# Side-chain swaps in a nanobody against a Marchantiales globin

Target, a globin domain-containing protein from Marchantiales (possibly one domain of it): MAASTFTKEQSQLVIESWQMVKKDSATHSVTFFAKIFEIAPGAKALFSFLKDSDIPFDKNPKLKAHALTVFRLTGDSACMLGEKGAIDALHPKLKELGKKHVGYGVIAAHFDVVKAALLSTIESLLPEDWPAEKKVATCGAWSQAYDELAGVMINEMQAIRDAEKAPAAEEAPEAPAAESKALP

Starting nanobody: ELQLVESGGGLVQAGGSLTVSCAASGFTVSSLNMGWSRQAPGKERELVAAINIFGSTKYADTVKGRFTISRDNAKNTLYLQMNSLKPEDTAMYYCAALFFRGGFGSGPDPAYWGQGTQVTVSG

Modelled complex:
């Protein structure tokens, strides 16, 4: 990818807002997943541990643990993007996550739902006394940060699919390590 | 550094067409829910068209079937195509960034908007 357009000002907004949000990331991560399910109720089917439970999803211990992991990884990674070379340092982890998501049948469109839910969650947690311009700029910065992180995962997912279609006469397809339990 | 700059307004005859544009800087137009608001003299500002980050659109009843919102991510520009214009469409038109909370098109107040471009429909 060409040089990032993610600015120092955008990085500072992400860092500032994340410091506020992560103080109660356990609560906010559940809010985040609630918004995912509001936007796409069918997304619950991607989580086997939700299908066998009559308890509300926001009381399900496995959902809460997963939501916290995803939320913290996303926020911590977004904060790193303002540093030179940061996206390259994140590549191995993001590629590994992309590989795992291929195994769960996750497609690029699912990242759009997650993005919308993330942005709604961050916006709802910004201080009321912030100027409207700052709130908008902060949400824009988070939107761009998410695109960079998800883009690495999506590109890895596409590369895996392309390799699975490689000509058999020249090279046997290598089986990916697609035994992942975690979802986005 | 965040800016929304509208252009393309002008004088047009009733029944005519006009496209207004909004050049965005400081963010990518596909990164936010975006919209067009208008304000006629003596009237409250009205959100007339919106497009969310998924590309889904919503329109005020007064402009349905006549106005089309779109965006061009390569040019970082939001558009409003206005057809079958009426004298009552005369207003200052503002490009707006919209809050994510409350779903698509919620609330009368956009989060941020530009300086506007005047559209005047005569006849």
């Amino acid at each position: 990818m060409a040089a990032s357009t993610f600015t120092k000002e955008q990085s500072q907004l992400v860092i500032e807002s994340w410091q506020m949000v992560k103080k109660d990331s356990a609560t906010h991560s559940v809010t985040f997943f609630a918004k995912i399910f509001e936007i796409a109720p069918g997304a619950k089917a991607l989580f086997s541990f939700l299908k066998d439970s009559d308890i509300p999803f926001d009381k399900n211990p496995k959902l809460k643990a997963h939501a916290l992991t995803v939320f913290r990884l996303t926020g911590d990674s977004a904060c790193m993007l303002g540093e030179k070379g940061a996206i390259d340092a994140l590549h191995p982890k993001l590629k590994e996550l992309g590989k795992k998501h291929v195994g769960y049948g996750v497609i690029a469109a699912h990242f759009d739902v997650v993005k919308a839910a993330l942005l709604s969650t961050i916006e709802s947690l910004l201080p009321e006394d912030w100027p409207a311009e700052k709130k908008v700029a902060t949400c824009g910065a988070w939107s761009q940060a998410y695109d960079e992180l998800a883009g690495v995962m999506i590109n890895e997912m596409q590369a895996i699919r392309d390799a699975e279609k490689a000509p058999a006469a020249e090279e046997a397809p290598e089986a990916p390590a697609a035994e992942s339990k975690a979802l986005p | 550094e965040l800016q929304l700059v509208e252009s393309g307004g002008g004088l047009v005859q009733a029944g005519g067409s006009l496209t207004v544009s909004c050049a965005a800087s400081g963010f990518t137009v596909s990164s936010l829910n975006m919209g067009w608001s208008r304000q006629a003299p003596g009237k409250e500002r009205e959100l007339v068209a919106a497009i969310n980050i998924f590309g889904s659109t919503k329109y005020a009843d007064t402009v349905k079937g006549r106005f089309t919102i779109s965006r061009d991510n390569a040019k970082n520009t939001l558009y409003l195509q206005m057809n079958s214009l009426k004298p009552e469409d005369t207003a200052m038109y503002y490009c707006a960034a919209l809050f994510f909370r409350g779903g698509f098109g919620s609330g009368p107040d956009p989060a941020y908007w530009g300086q506007g471009t005047q559209v005047t429909v005569s006849g």

In the starting model, the nanobody lay against a helical surface of the target. CDR1 met target C139, G140 and S143, CDR2 met target D112, K115 and A116, and CDR3 covered a patch that included target L119, E123, K135 and V136. Residues are numbered sequentially along each chain, not by an antibody scheme.

All structures and binding outcomes were computed rather than measured. Each variant was built on the current lead, the best design up to that point.

## The loops facing target D112 to S143

Relative to the starting design, T28Y + I53K + R101K seemed to disfavor complex formation in the prediction. Binder T28 had grazed target Q144, I53 had rested against target K115, and the backbone of R101 had hydrogen-bonded to target E123. The variant could not be placed reliably, so its new contacts were unknown. A lysine at 53 may have been repelled by target K115, but that swap was not tested alone.

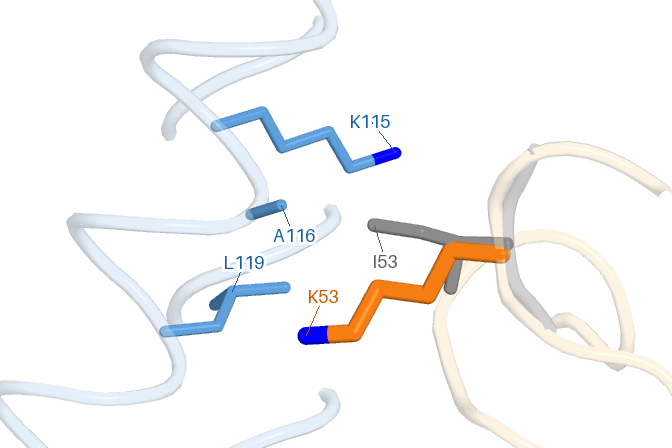
Binder swap I53K near target K115, A116 and L119, with the old side chain in gray, the new one in orange and target residues in blue. In every panel, a dashed line is a polar contact in that particular model; the discussion ignores those that don't recur across predictions.

My guess from the model was that F54I + F99V + R101D weakened binding. Binder F54 had packed against target D112 and A116, and F99 against target E123 and K135. Both rings gave way to smaller branched side chains, while an acid arrived near target E123. No dependable pose emerged, and either lost packing or charge repulsion could have contributed.

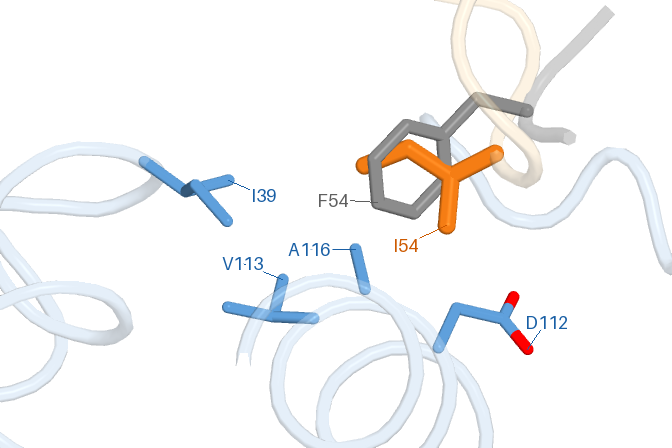
Binder swap F54I beside target I39, D112, V113 and A116.

Modeled next was S31V + F54I + F100L, which appeared to impair binding. Binder F100 had lain across target L119, S120, E123 and C139, and leucine would probably cover less of that patch. The hydrogen bonds from binder S31 to target S143 and from F100 to target E123 used the binder's backbone and could in principle survive a swap, but the pose was too uncertain to tell.

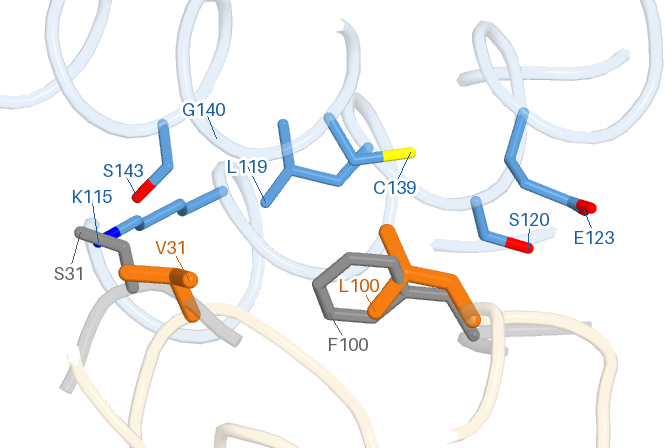
Binder swaps F100L and S31V with target residues including L119, E123, C139 and S143.

With G26L + F99A + A111Y included, the binder was expected to underperform the current lead. Binder G26 had made no lasting contact, and A111 had only brushed target A132 and V136. Enlarging these marginal residues came with removing the F99 ring from target E123 and K135. That removal was a plausible cause, though the complex was too ill-defined to confirm it.

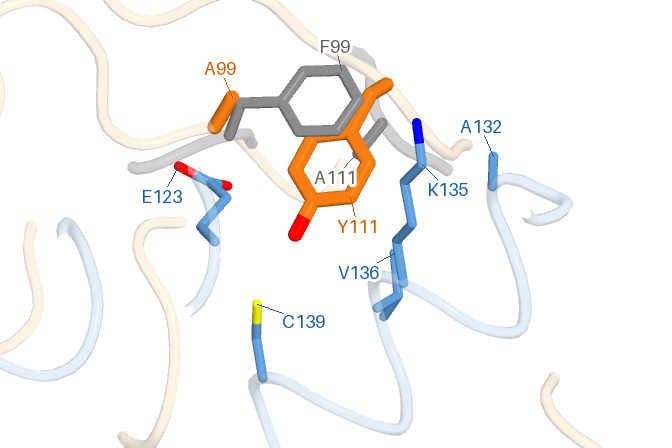
Binder swaps A111Y and F99A near target E123, A132, K135 and V136.

## CDR2 and the flanks of CDR3

Compared with the current lead, F54W alone seemed to disfavor the modeled complex. Binder F54 had sat against target D112 and A116, whereas the tryptophan variant found no convincing placement. The larger indole may have fitted that spot poorly.

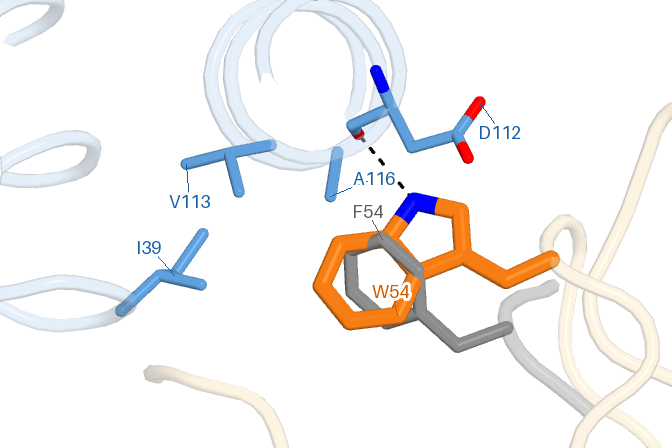
Binder swap F54W beside target I39, D112, V113 and A116.

I read the prediction for I53W + A97Y + A111V as weaker binding. Binder I53 had packed against target K115 and A97 against target V136, with A111 at the edge of the site. All three side chains grew, and the model settled on no clear arrangement. Crowding was a possible reason.

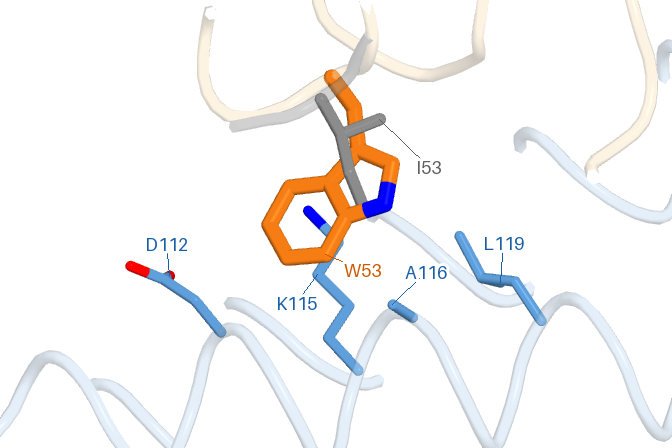
Binder swap I53W near target D112, K115, A116 and L119.

The swap modeled here was F54Y, and it appeared to impair binding. It added only a hydroxyl to the ring that had touched target D112 and A116, yet no trustworthy pose remained. The extra length, or the cost of burying a polar group, may have been responsible.

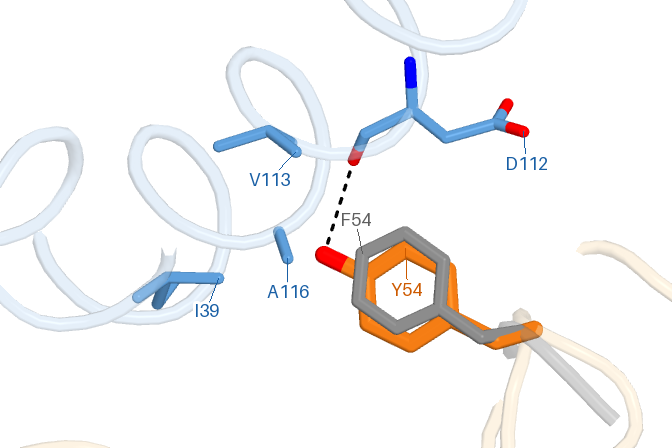
Binder swap F54Y beside target I39, D112, V113 and A116.

Carrying P110N, the binder was predicted to outbind the starting design, and this variant became the current lead. Neither proline nor asparagine at this CDR3 position touched the target consistently, so the contacts did not explain the gain. Proline restricts the backbone, and replacing it may have let the loop settle differently.

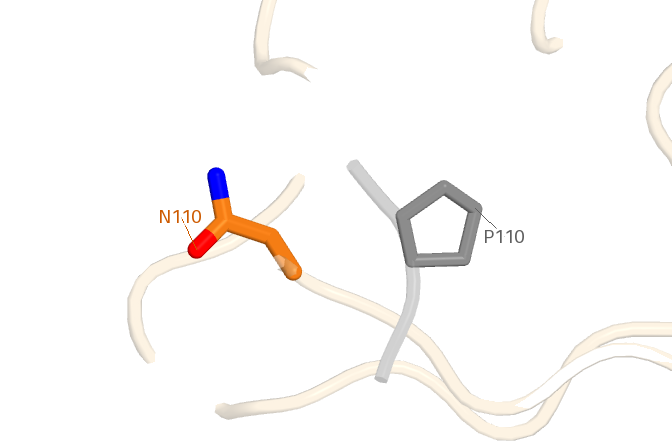
Binder swap P110N, with no target residue near enough to be drawn.

Relative to the current lead, now containing N110, F54W seemed to strongly disfavor complex formation in the model. Once more, the packing of binder F54 against target D112 and A116 gave way to an uncertain pose. P110N by itself had apparently not made tryptophan acceptable.

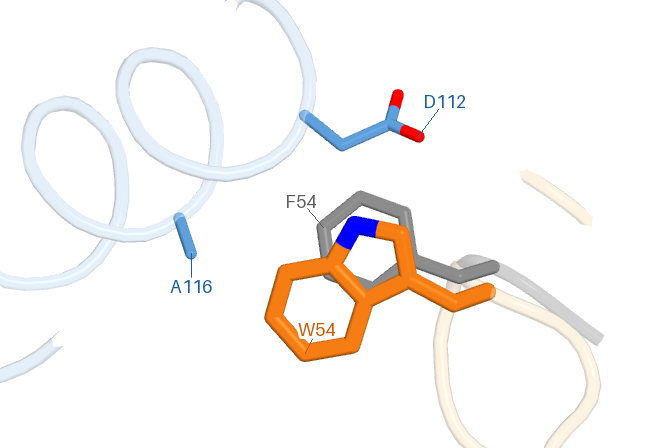
Binder swap F54W next to target D112 and A116.

My guess from the computed complex was that L32F + F54W + A97I strengthened binding, and all three swaps entered the current lead. The nanobody shifted on the target. In CDR1, L32 had touched target C139 and G140, while F32 touched target V136 and C139. Binder position 54 moved from target D112 and A116 to E38 and I39, and I97 only skimmed target V136, where alanine had packed.

Elsewhere, binder N110 gained a hydrogen bond to target K135, F100 traded target L119 and S120 for S124, and framework L2 traded target A137 for A132. Since F54W alone had lost twice, its companions probably enabled a pose that accommodated the indole. No single swap could be credited.

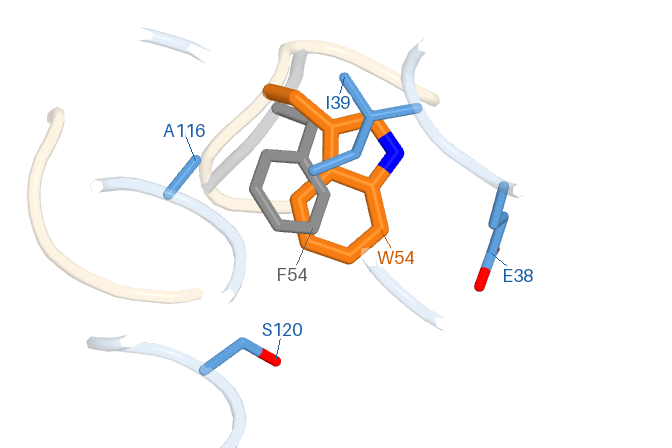
Binder swap F54W, shown as an overlay near target E38, I39, A116 and S120.

## Aromatic contacts around target V136 and I39

F99H was modeled next, and it appeared to impair binding severely. In the current lead, binder F99 packed against target E123, A132, K135 and V136, while the histidine variant had no well-defined pose. Histidine is smaller and more polar, so this patch probably needed a hydrophobic face against its alanine, its valine and the carbon stems of its charged residues.

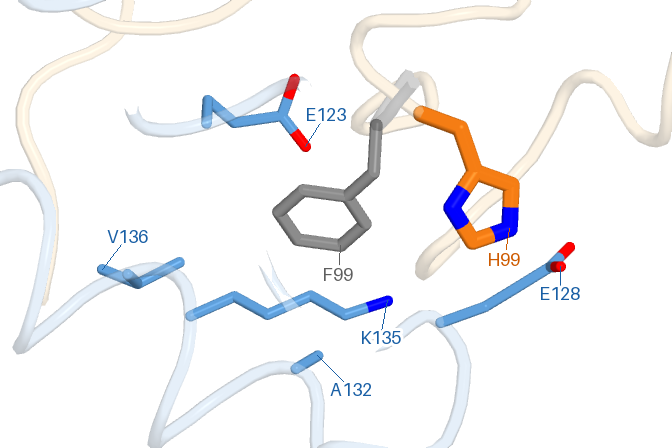
Binder swap F99H among target E123, E128, A132, K135 and V136.

With F32Y + F99N + P108L in place, the binder was expected to fall far short of the current lead. Binder F32 had covered target V136 and C139, F99 had covered the adjoining patch, and P108 had held no regular contact. The new contacts could not be established. Added polarity at two hydrophobic contacts was a likely cost, consistent with F99H, although a change in loop shape could also have mattered.

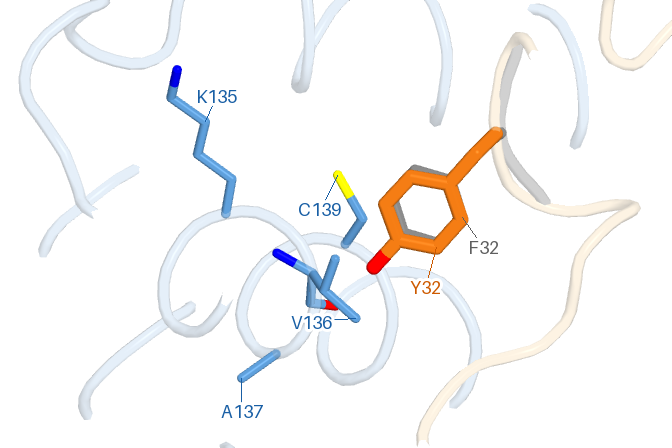
Binder swap F32Y near target K135, V136, A137 and C139.

Against the current lead, W54F + P108L + N110D seemed to make the predicted complex much less favorable. Binder F54 kept the tryptophan's contact with target I39 but lost E38, and position 108 still made no steady contact. Binder D110 replaced the hydrogen bond to target K135 with a salt bridge, but also lay close to the like charges of target E123 and E128. Binder R101 picked up packing against target E128. Repulsion and the smaller ring may have outweighed these additions.

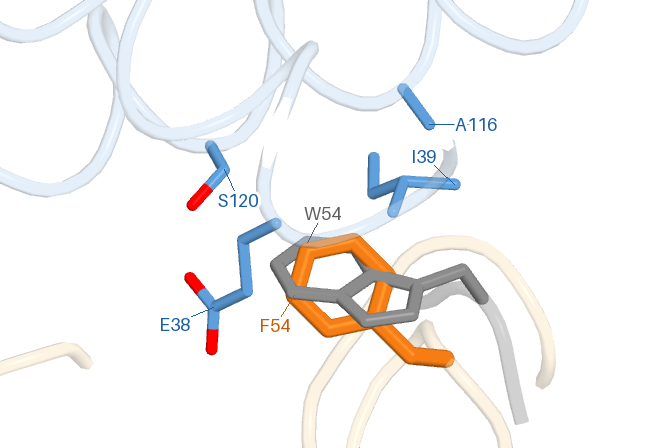
Binder swap W54F beside target E38, I39, A116 and S120.

## Charged surface around target K115 and E123

My reading of the model was that S31D greatly strengthened binding, and it was carried into the current lead. By this stage binder S31, in CDR1, no longer had a stable target contact. Aspartate formed a salt bridge with target K115, hydrogen-bonded to target S143 and packed against target L119. A short acid apparently suited a spot where both a lysine and a hydroxyl were within reach. Binder I53 also gained contact with target L119 and W54 with target A116, while L2 lost target A132.

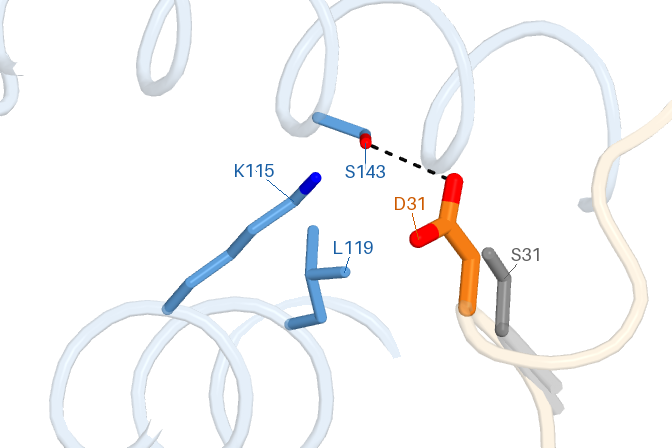
Binder swap S31D with target K115, L119 and S143.

This time the model contained F99R + F100L + Y112E, and binding appeared badly impaired. Binder F99 had occupied the patch around target V136, F100 had touched target S124 while its backbone bonded to target E123, and Y112 had leaned on target A132. The variant yielded no credible pose. Stripping these rings from CDR3 probably cost packing, and the new charges may have been hard to bury.

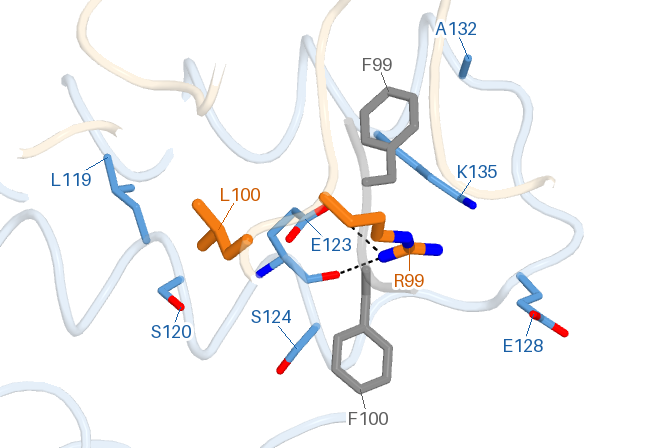
Binder swaps F99R and F100L with target residues including E123, S124, A132 and K135.

As long as R101Y was included, the binder was predicted to trail the current lead by a wide margin. Binder R101 had by now only a glancing contact with target E128, and the tyrosine variant could not be positioned with confidence, so the contacts did little to explain the loss. Arginine may have offered a longer-range attraction to target E123 and E128 or supported the loop's shape.

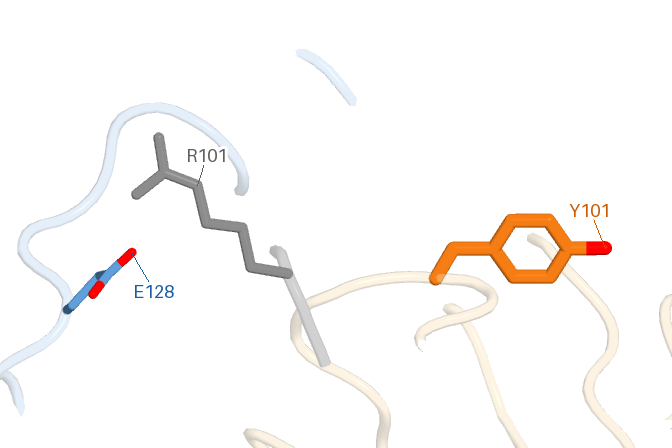
Binder swap R101Y near target E128.

## The whole interface

The best design overall was the S31D variant, which carried S31D + L32F + F54W + A97I + P110N relative to the start. It was predicted to bind far better than the starting nanobody, with a confidently modeled interface.

Final sequence: ELQLVESGGGLVQAGGSLTVSCAASGFTVSDFNMGWSRQAPGKERELVAAINIWGSTKYADTVKGRFTISRDNAKNTLYLQMNSLKPEDTAMYYCAILFFRGGFGSGPDNAYWGQGTQVTVSG

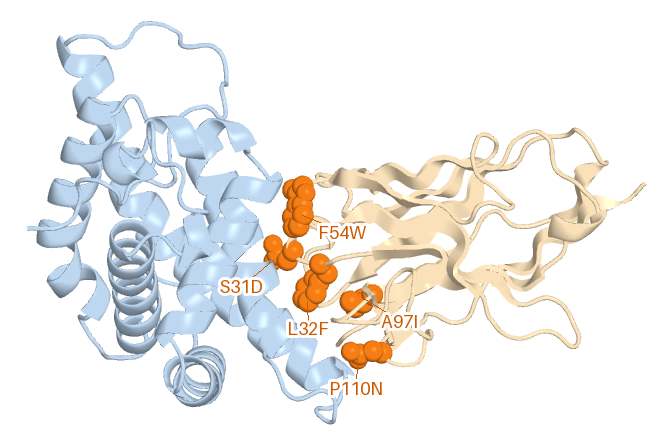
The final complex, with the target in pale blue, the binder in pale orange and side chains that differ from the start as orange spheres.

The predictions favored hydrophobic packing supported by well-placed polar groups. Binder F32 and F99 covered the region around target V136, joined by L2 and F27, with Y112 on target A132. Binder I53 and W54 spanned target I39, A116, L119 and S120, and F100 touched target S124 while bonding through its backbone to target E123. The clearest single gain came from aspartate at binder 31, facing target K115 and S143. A neutral asparagine at binder 110 reached target K135 without adding charge beside the nearby acids.

The predictions disfavored smaller or more polar residues at binder 99, and every variant that replaced F99 or R101 fared worse, although only F99H and R101Y were tested alone. Lysine at binder 53, leucine at 100 and aspartate at 110 appeared only in losing combinations, which made them less certain things to avoid. The preferred ring at binder 54 seemed to depend on the pose: phenylalanine in the original one, and tryptophan only in the company of F32 and I97.